The target is a DUF86 domain-containing protein from Blastochloris sulfoviridis. Its site is a patch of neighbouring helices bordered by loops, and the binder is a nanobody, numbered sequentially rather than by an antibody scheme. All structures and binding changes described here are computed predictions, not measurements.

Target sequence: MSSSCRSTSPGWHASSNGTPSMPTDRPAVRFQDIIEAIDSIRAYVGDMEPADLVEHTLVLDGVAYCLLRISEAAMKLGPAADTLAPGQPWPQIRTVGNWLRHRYDGVDIEIVRRIVWHDLDGLRAACARALETLGEQG

Starting nanobody: QVQLQESGGGLVQPGGSLRLSCAASGSTIKNDVVGWYRQPPGKQREWVATISKKGGTSYADSVKGRFAISRDNAKNTVYLQMNDLKPEDTAVYYCNAISLDSESWGQGTQVTVSS

Predicted complex (target, then binder):
Amino acid sequence: MSSSCRSTSPGWHASSNGTPSMPTDRPAVRFQDIIEAIDSIRAYVGDMEPADLVEHTLVLDGVAYCLLRISEAAMKLGPAADTLAPGQPWPQIRTVGNWLRHRYDGVDIEIVRRIVWHDLDGLRAACARALETLGEQG
Amino acid sequence: QVQLQESGGGLVQPGGSLRLSCAASGSTIKNDVVGWYRQPPGKQREWVATISKKGGTSYADSVKGRFAISRDNAKNTVYLQMNDLKPEDTAVYYCNAISLDSESWGQGTQVTVSS
Repeated sequence: MSSSCRSTSPGWHASSNGTPSMPTDRPAVRFQDIIEAIDSIRAYVGDMEPADLVEHTLVLDGVAYCLLRISEAAMKLGPAADTLAPGQPWPQIRTVGNWLRHRYDGVDIEIVRRIVWHDLDGLRAACARALETLGEQG
Repeated sequence: QVQLQESGGGLVQPGGSLRLSCAASGSTIKNDVVGWYRQPPGKQREWVATISKKGGTSYADSVKGRFAISRDNAKNTVYLQMNDLKPEDTAVYYCNAISLDSESWGQGTQVTVSS
């Protein structure tokens, strides 16, 4: 169940005042941005074991930038992500940057490992299917 | 750019039915994926259903088996048939239309389920 804007709070009312918040410009580009960022992460980690990630600061930094790119594209997609890829945890994807502030802590590194080795394939597939759906002829 | 207007909302008793319409103008809707959302009182907008350009459908768990989304491209309109309505279905219902290049939203239609 997607989160609801509770009673048009003052900071949120302009985007949820009976109209959608920030319509997505170029939805297909946003999904492609996510796919490209995932492919970069895959290239950066290569065949590295998950346990070794903490020892490779340059790879970690590259992964962090790509996760921020994914987060930003998800934010720009807004509700369109749920319309086109309903099964991905879009609220969590949008906030992934909060975890990256502590990427050198053991707790935060475990979150990054889970995303990289367990979550990206599903996300990439969902985005690819969304692009196929947008490209269908009706 | 397509412009959308929802209609068909109103007051209905629990167990009743309504059919919402999402009428498009300005361009054809046949090239868009269309979704329905709802915003219950005091809550955030939540996804309800999607119909693809080829007519494939998907639904939120809370409405499966009770709601049916359909499209009629000749009338440039998408419908949401809502059956077995419950008080928790009370909300403003919005449609959106998504293409490769853009997204459009309607202004919403109120559905109230109460005895």

In the starting model, nanobody residues Y37, W47, T50, I98 and W105 gather around the target stretch from P79 to P86. To one side, K53 in CDR2 hydrogen-bonds to the backbone of target L134 and E136, while CDR3 reaches target T24 to A28. Each variant is made from the best design so far, the parent, and compared with it.

## Variant 1: positions 33 and 53

With V33->F in CDR1 and K53->A in CDR2, predicted binding is reduced. In the parent, V33 rests against target L84 and T133, and K53 bonds to the target backbone. Phenylalanine may crowd the first spot, and alanine has no amine to offer backbone carbonyls. The variant cannot be placed reliably on the target, so both explanations are inferences.

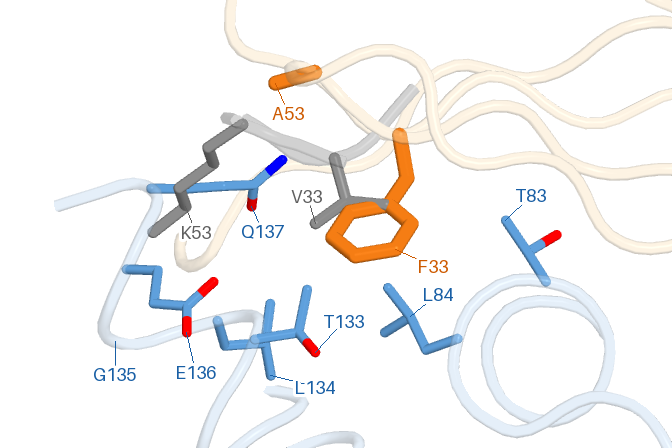
V33->F and K53->A near target L84, T133, L134 and E136, with old side chains gray, new ones orange and target residues blue. Dashes in these pictures mark polar contacts in a single prediction; only those that persist from model to model count as bonds in the text.

## Variant 2: positions 52 and 102

Combining S52->T in CDR2 with S102->G in CDR3 is expected to help. S52 only grazes target T133, whereas threonine packs against it, plausibly through its extra methyl group. G102 stays peripheral near target T24 and may let the loop relax. Either mutation could be responsible. The gain comes although K53 stops packing against target E136, I98 leaves target P27, and L100 loses its backbone hydrogen bond with target A28. Both mutations are carried forward.

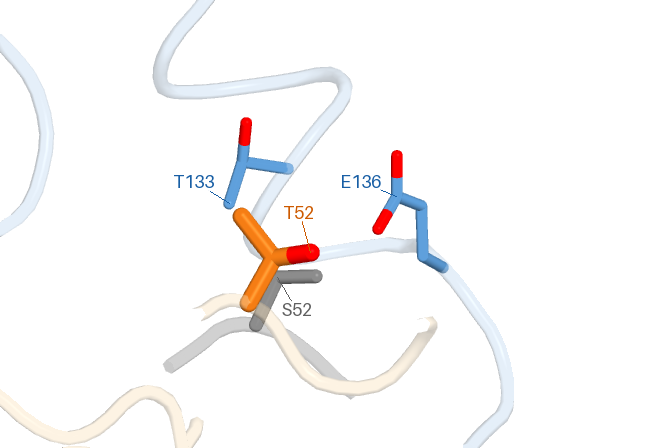
S52->T beside target T133 and E136.

## Variant 3: positions 53, 54 and 100

The variant carrying K53->A, K54->W and L100->A is predicted to bind worse. In the parent, K53 bonds to the backbone of target L134 and E136, K54 brushes target E136 and Q137, and L100 in CDR3 leans on target L134. No dependable pose emerges, but the two alanines would remove both a polar and a hydrophobic hold on that leucine, and tryptophan apparently does not compensate.

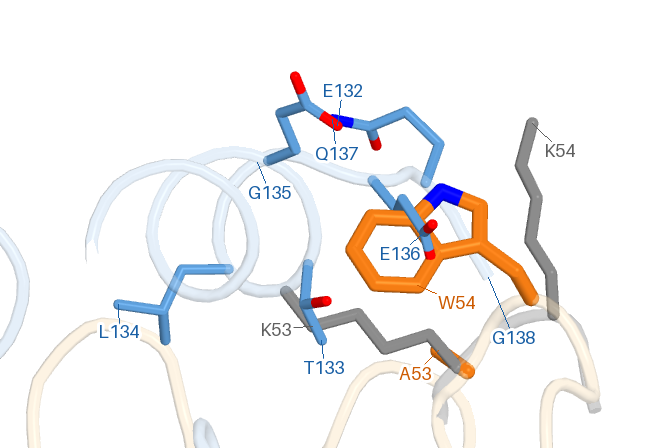
K54->W and K53->A, overlaid on the parent's pose, near target E132 to G138.

## Variant 4: positions 50 and 98

The modelled interface deteriorates sharply with T50->K in CDR2 and I98->L in CDR3. T50 sits against target T83 and hydrogen-bonds to its backbone, while I98 covers target A80, T83 and L84. The new contacts are uncertain. A long, charged lysine in a close-fitting polar site seems more disruptive than an exchange of hydrophobic isomers, though the two are not tested separately.

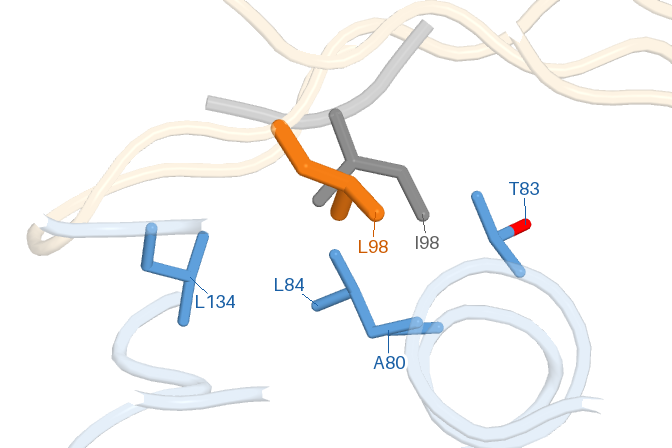
I98->L among target A80, T83, L84 and L134.

## Variant 5: positions 34, 35 and 52

Together, V34->L, G35->H and T52->Y are expected to hurt considerably. The two CDR1 residues lie just within reach of target T83, and T52 meets target T133. All three replacements are larger, so crowding is a reasonable guess, although the model offers no reliable arrangement to confirm it.

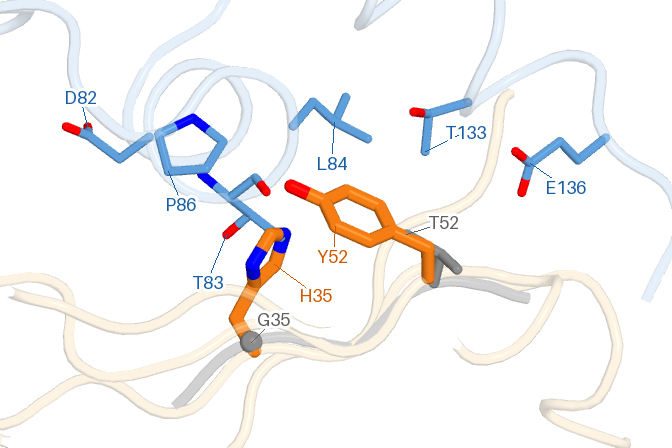
T52->Y and G35->H, laid onto the parent's pose, near target T83, L84, T133 and E136.

## Variant 6: positions 53, 54 and 103

Predicted binding is greatly reduced by K53->T, K54->R and E103->V. In this parent, K54 and the CDR3 residue E103 make only glancing contacts, whereas K53 supplies hydrogen bonds to target L134 and E136. The variant has no settled placement. Threonine is probably too short to reach those backbone groups, and valine removes a polar group near target T24.

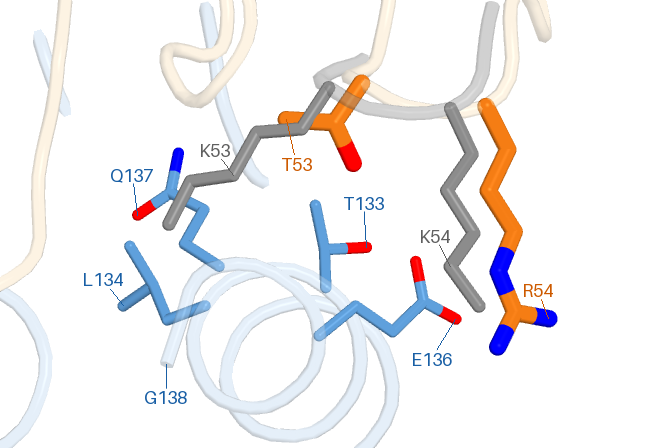
K53->T and K54->R beside target L134, E136, Q137 and G138.

## Variant 7: positions 96 and 99

With N96->D and S99->I, both in CDR3, the nanobody is predicted to bind much worse. N96 only skims target T83, and S99 skims target P27 and L134, so the old contacts explain little and the new ones are unresolved. A partly buried charge or a distorted loop could be the cause.

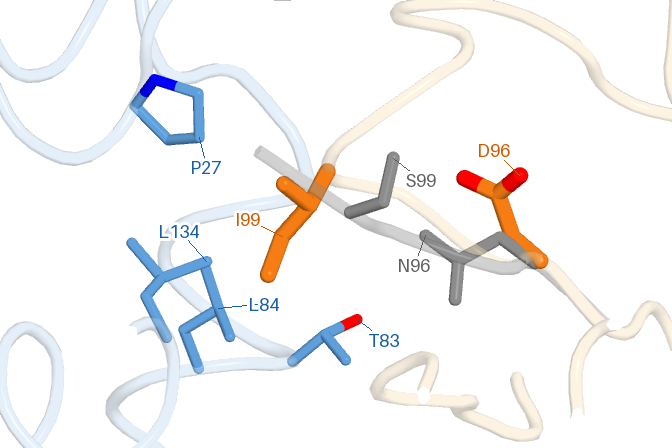
S99->I and N96->D, superimposed on the parent's pose, with target P27, T83, L84 and L134.

## Variant 8: positions 98 and 103

The modelled interface improves with I98->A and E103->D in CDR3. Alanine keeps the contact with target L84 but gives up A80 and T83. Meanwhile D103 settles against target T24 and A80, which glutamate only brushes, and T50 stops packing against target T83 while keeping its hydrogen bond. The shorter acid may seat the loop more closely, but its effect cannot be separated from the alanine's. This variant becomes the parent.

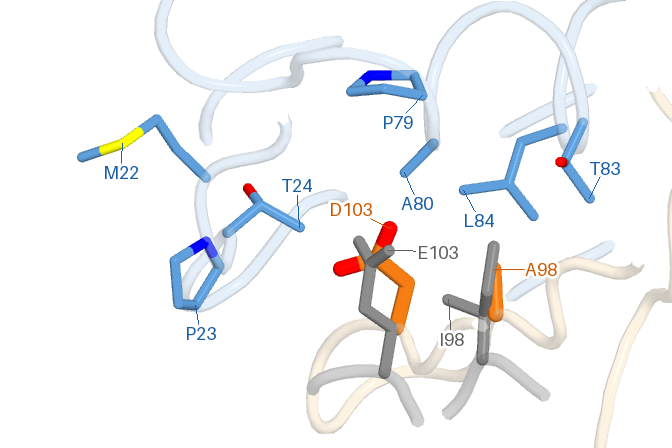
E103->D and I98->A with target T24, A80, T83 and L84.

## Variant 9: positions 99 and 103

Pairing S99->I with D103->A is expected to hurt badly. The model finds no convincing pose, but alanine would trim away much of the side chain that meets target T24 and A80. Isoleucine at 99 now appears in a second poor variant, suggesting that this position prefers a small residue despite its faint contacts.

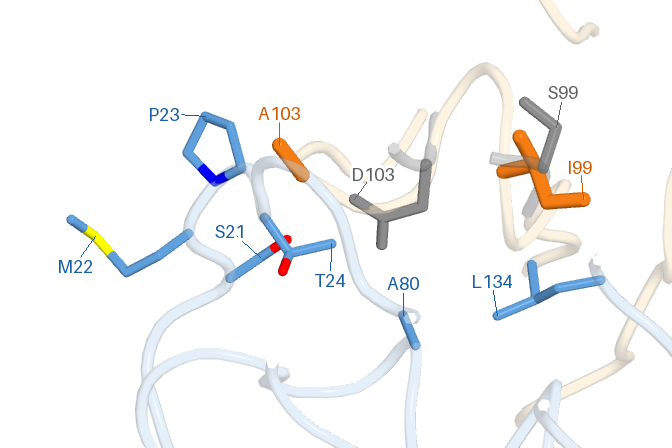
D103->A and S99->I, placed on the parent's pose, near target P23, T24, A80 and L134.

## Variant 10: positions 34 and 102

V34->T and G102->P leave predicted binding greatly reduced. V34 is marginal to target T83, as is G102 to target T24 and P27, so lost contacts hardly account for this, and the variant's placement is unclear. Proline may forbid a CDR3 conformation that glycine allows, or threonine may disturb a position that usually faces the nanobody's core.

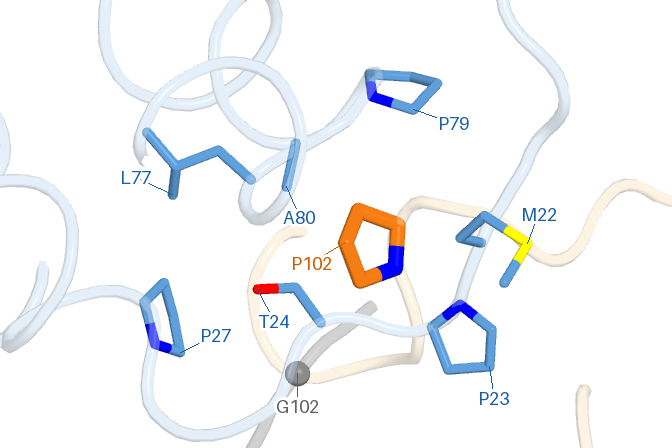
G102->P, overlaid on the parent's pose, near target P23, T24, P27 and A80.

## Variant 11: positions 54 and 58

The CDR2 mutations K54->Q and S58->D give a variant predicted to bind far worse. In the current parent, K54 lies against target E136 and S58 against target P86. With no trustworthy new pose, charge offers a tentative explanation: both mutations make the binder more negative opposite a surface bearing D82 and E136.

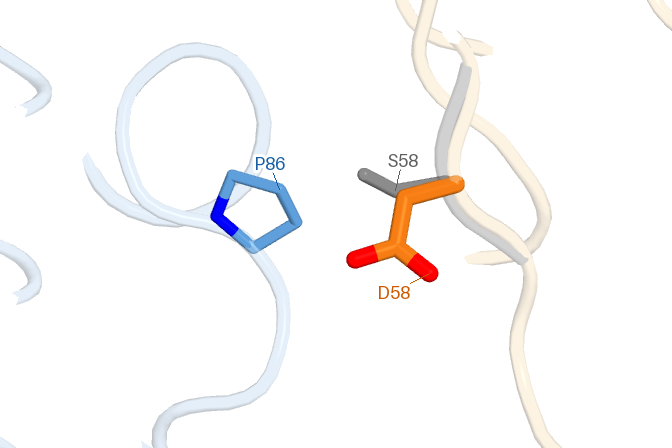
S58->D, laid onto the parent's pose, beside target P86.

## Variant 12: positions 50 and 100

With T50->I and L100->V, the modelled interface deteriorates severely. Isoleucine lacks the hydroxyl that lets T50 bond to the backbone of target T83, and valine may fall short of target L134, where L100 rests. The new geometry is undetermined, but this is the second loss involving each position.

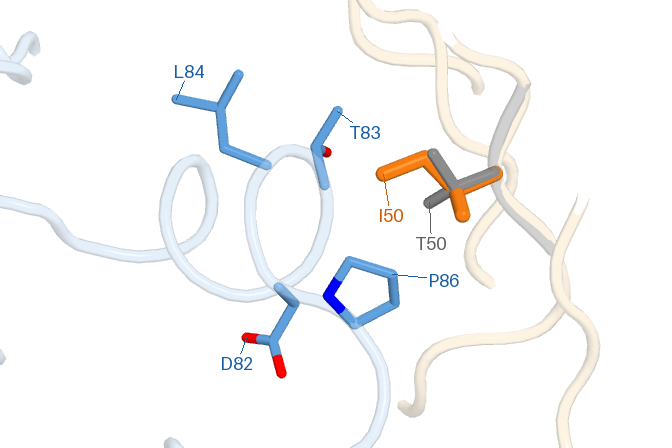
T50->I, superimposed on the parent's pose, with target D82, T83, L84 and P86.

## Variant 13: positions 54, 99 and 103

Introducing K54->Y, S99->Y and D103->W is expected to hurt a great deal. Aromatic rings replace the lysine at target E136, the serine near target L134 and the aspartate against target T24 and A80. The variant does not dock convincingly, perhaps because the two CDR3 positions lack room for such bulk.

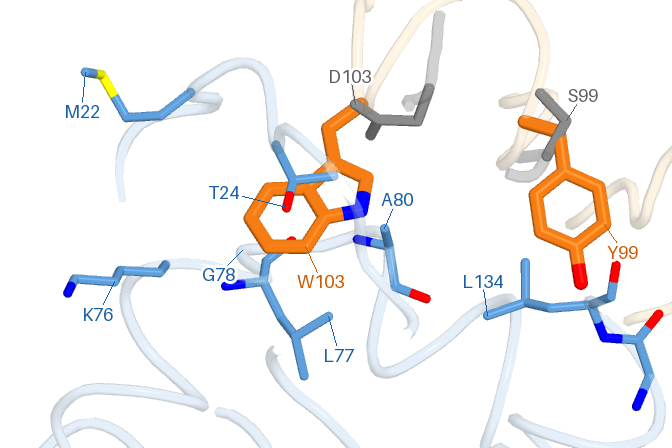
D103->W and S99->Y, placed on the parent's pose, near target T24, L77, A80 and L134.

## Variant 14: positions 53, 96 and 101

Predicted binding is much reduced with K53->D, N96->V and D101->E. In this parent, K53 makes its backbone hydrogen bonds and also packs against target E136 and G138. N96 hydrogen-bonds to target T83, and D101 scarcely reaches target T24. No clear pose results, but aspartate at 53 cannot donate hydrogen bonds and may repel target E136, while valine forfeits the bond to target T83.

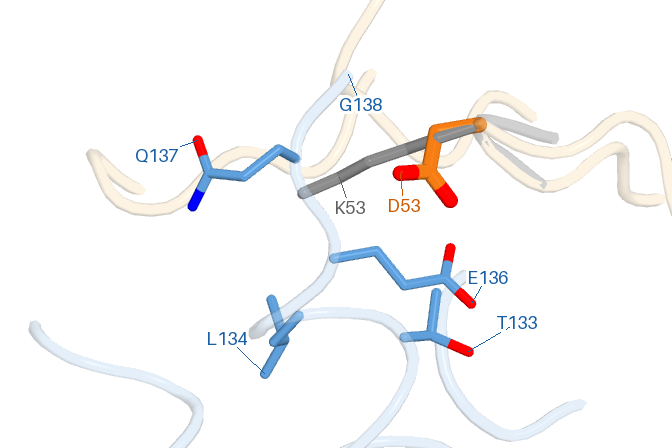
K53->D, overlaid on the parent's pose, beside target L134, E136 and G138.

## Variant 15: positions 96, 98 and 101

With N96->Y, A98->L and D101->E, all in CDR3, the nanobody is predicted to bind far better. Y96 trades asparagine's hydrogen bond to target T83 for packing against P79 and T83 and a bond to the backbone of A80. L98 spans target A80, L84 and L134, where alanine reaches only L84. E101 makes no lasting contact.

Elsewhere, T50 packs against target T83 again, W105 gains packing and a hydrogen bond to the backbone at target S21, and D103 lets go of target A80. Fuller coverage of the helical patch by Y96 and L98 is the likely explanation, though neither is isolated. Leucine's presence here also points toward T50->K as the trouble in variant 4, albeit in a different background. All three mutations are kept.

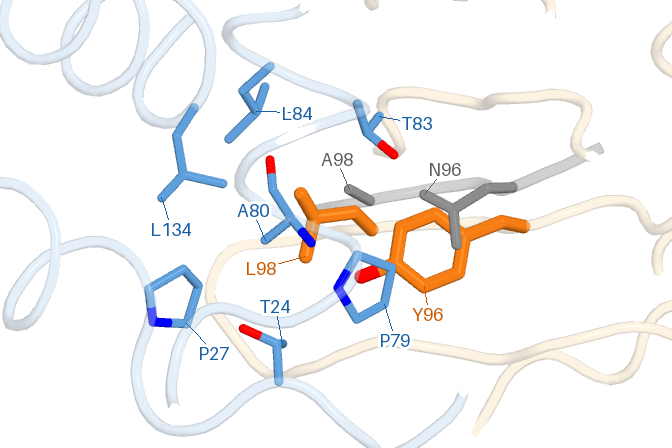
A98->L and N96->Y among target P79, A80, T83, L84 and L134.

## What the predictions favor

Variant 15 is the best design overall and is predicted to bind far better than the start. It carries S52->T, N96->Y, I98->L, D101->E, S102->G and E103->D.

Final nanobody: QVQLQESGGGLVQPGGSLRLSCAASGSTIKNDVVGWYRQPPGKQREWVATITKKGGTSYADSVKGRFAISRDNAKNTVYLQMNDLKPEDTAVYYCYALSLEGDSWGQGTQVTVSS

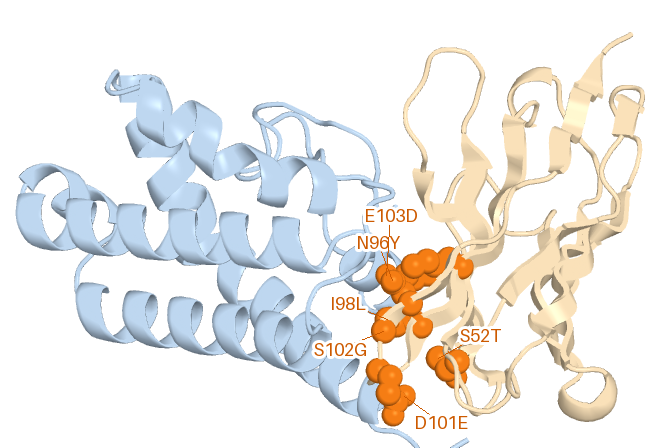
The final complex, with the target pale blue, the binder pale orange and side chains that differ from the start as orange spheres.

The predictions favor a binder that covers target P79, A80, T83, L84 and L134 with aromatic and aliphatic side chains while hydrogen-bonding to the nearby backbone. On the nanobody, that means tyrosine at 96, leucines at 98 and 100, and a small hydroxyl-bearing residue at 50. The framework contributes too: Y37 bonds to target P79 and T83, W47 covers target D82 and P86, and Q44, R45 and W105 engage the target loop from N17 to S21.

Around this core, the favored choices are a compact valine at 33, threonine at 52 against target T133, lysines at 53 and 54 near target E136, flexible glycine at 102, and a short acid at 103 beside target T24.

The predictions argue against added negative charge in CDR2, loss of the hydroxyl at 50, shorter side chains at 53 or 100, proline at 102, and extra bulk at 33, 35, 52, 99 or 103. Because every variant combines mutations, these preferences are inferences, best supported where a pattern recurs, as at 50, 53 and 99.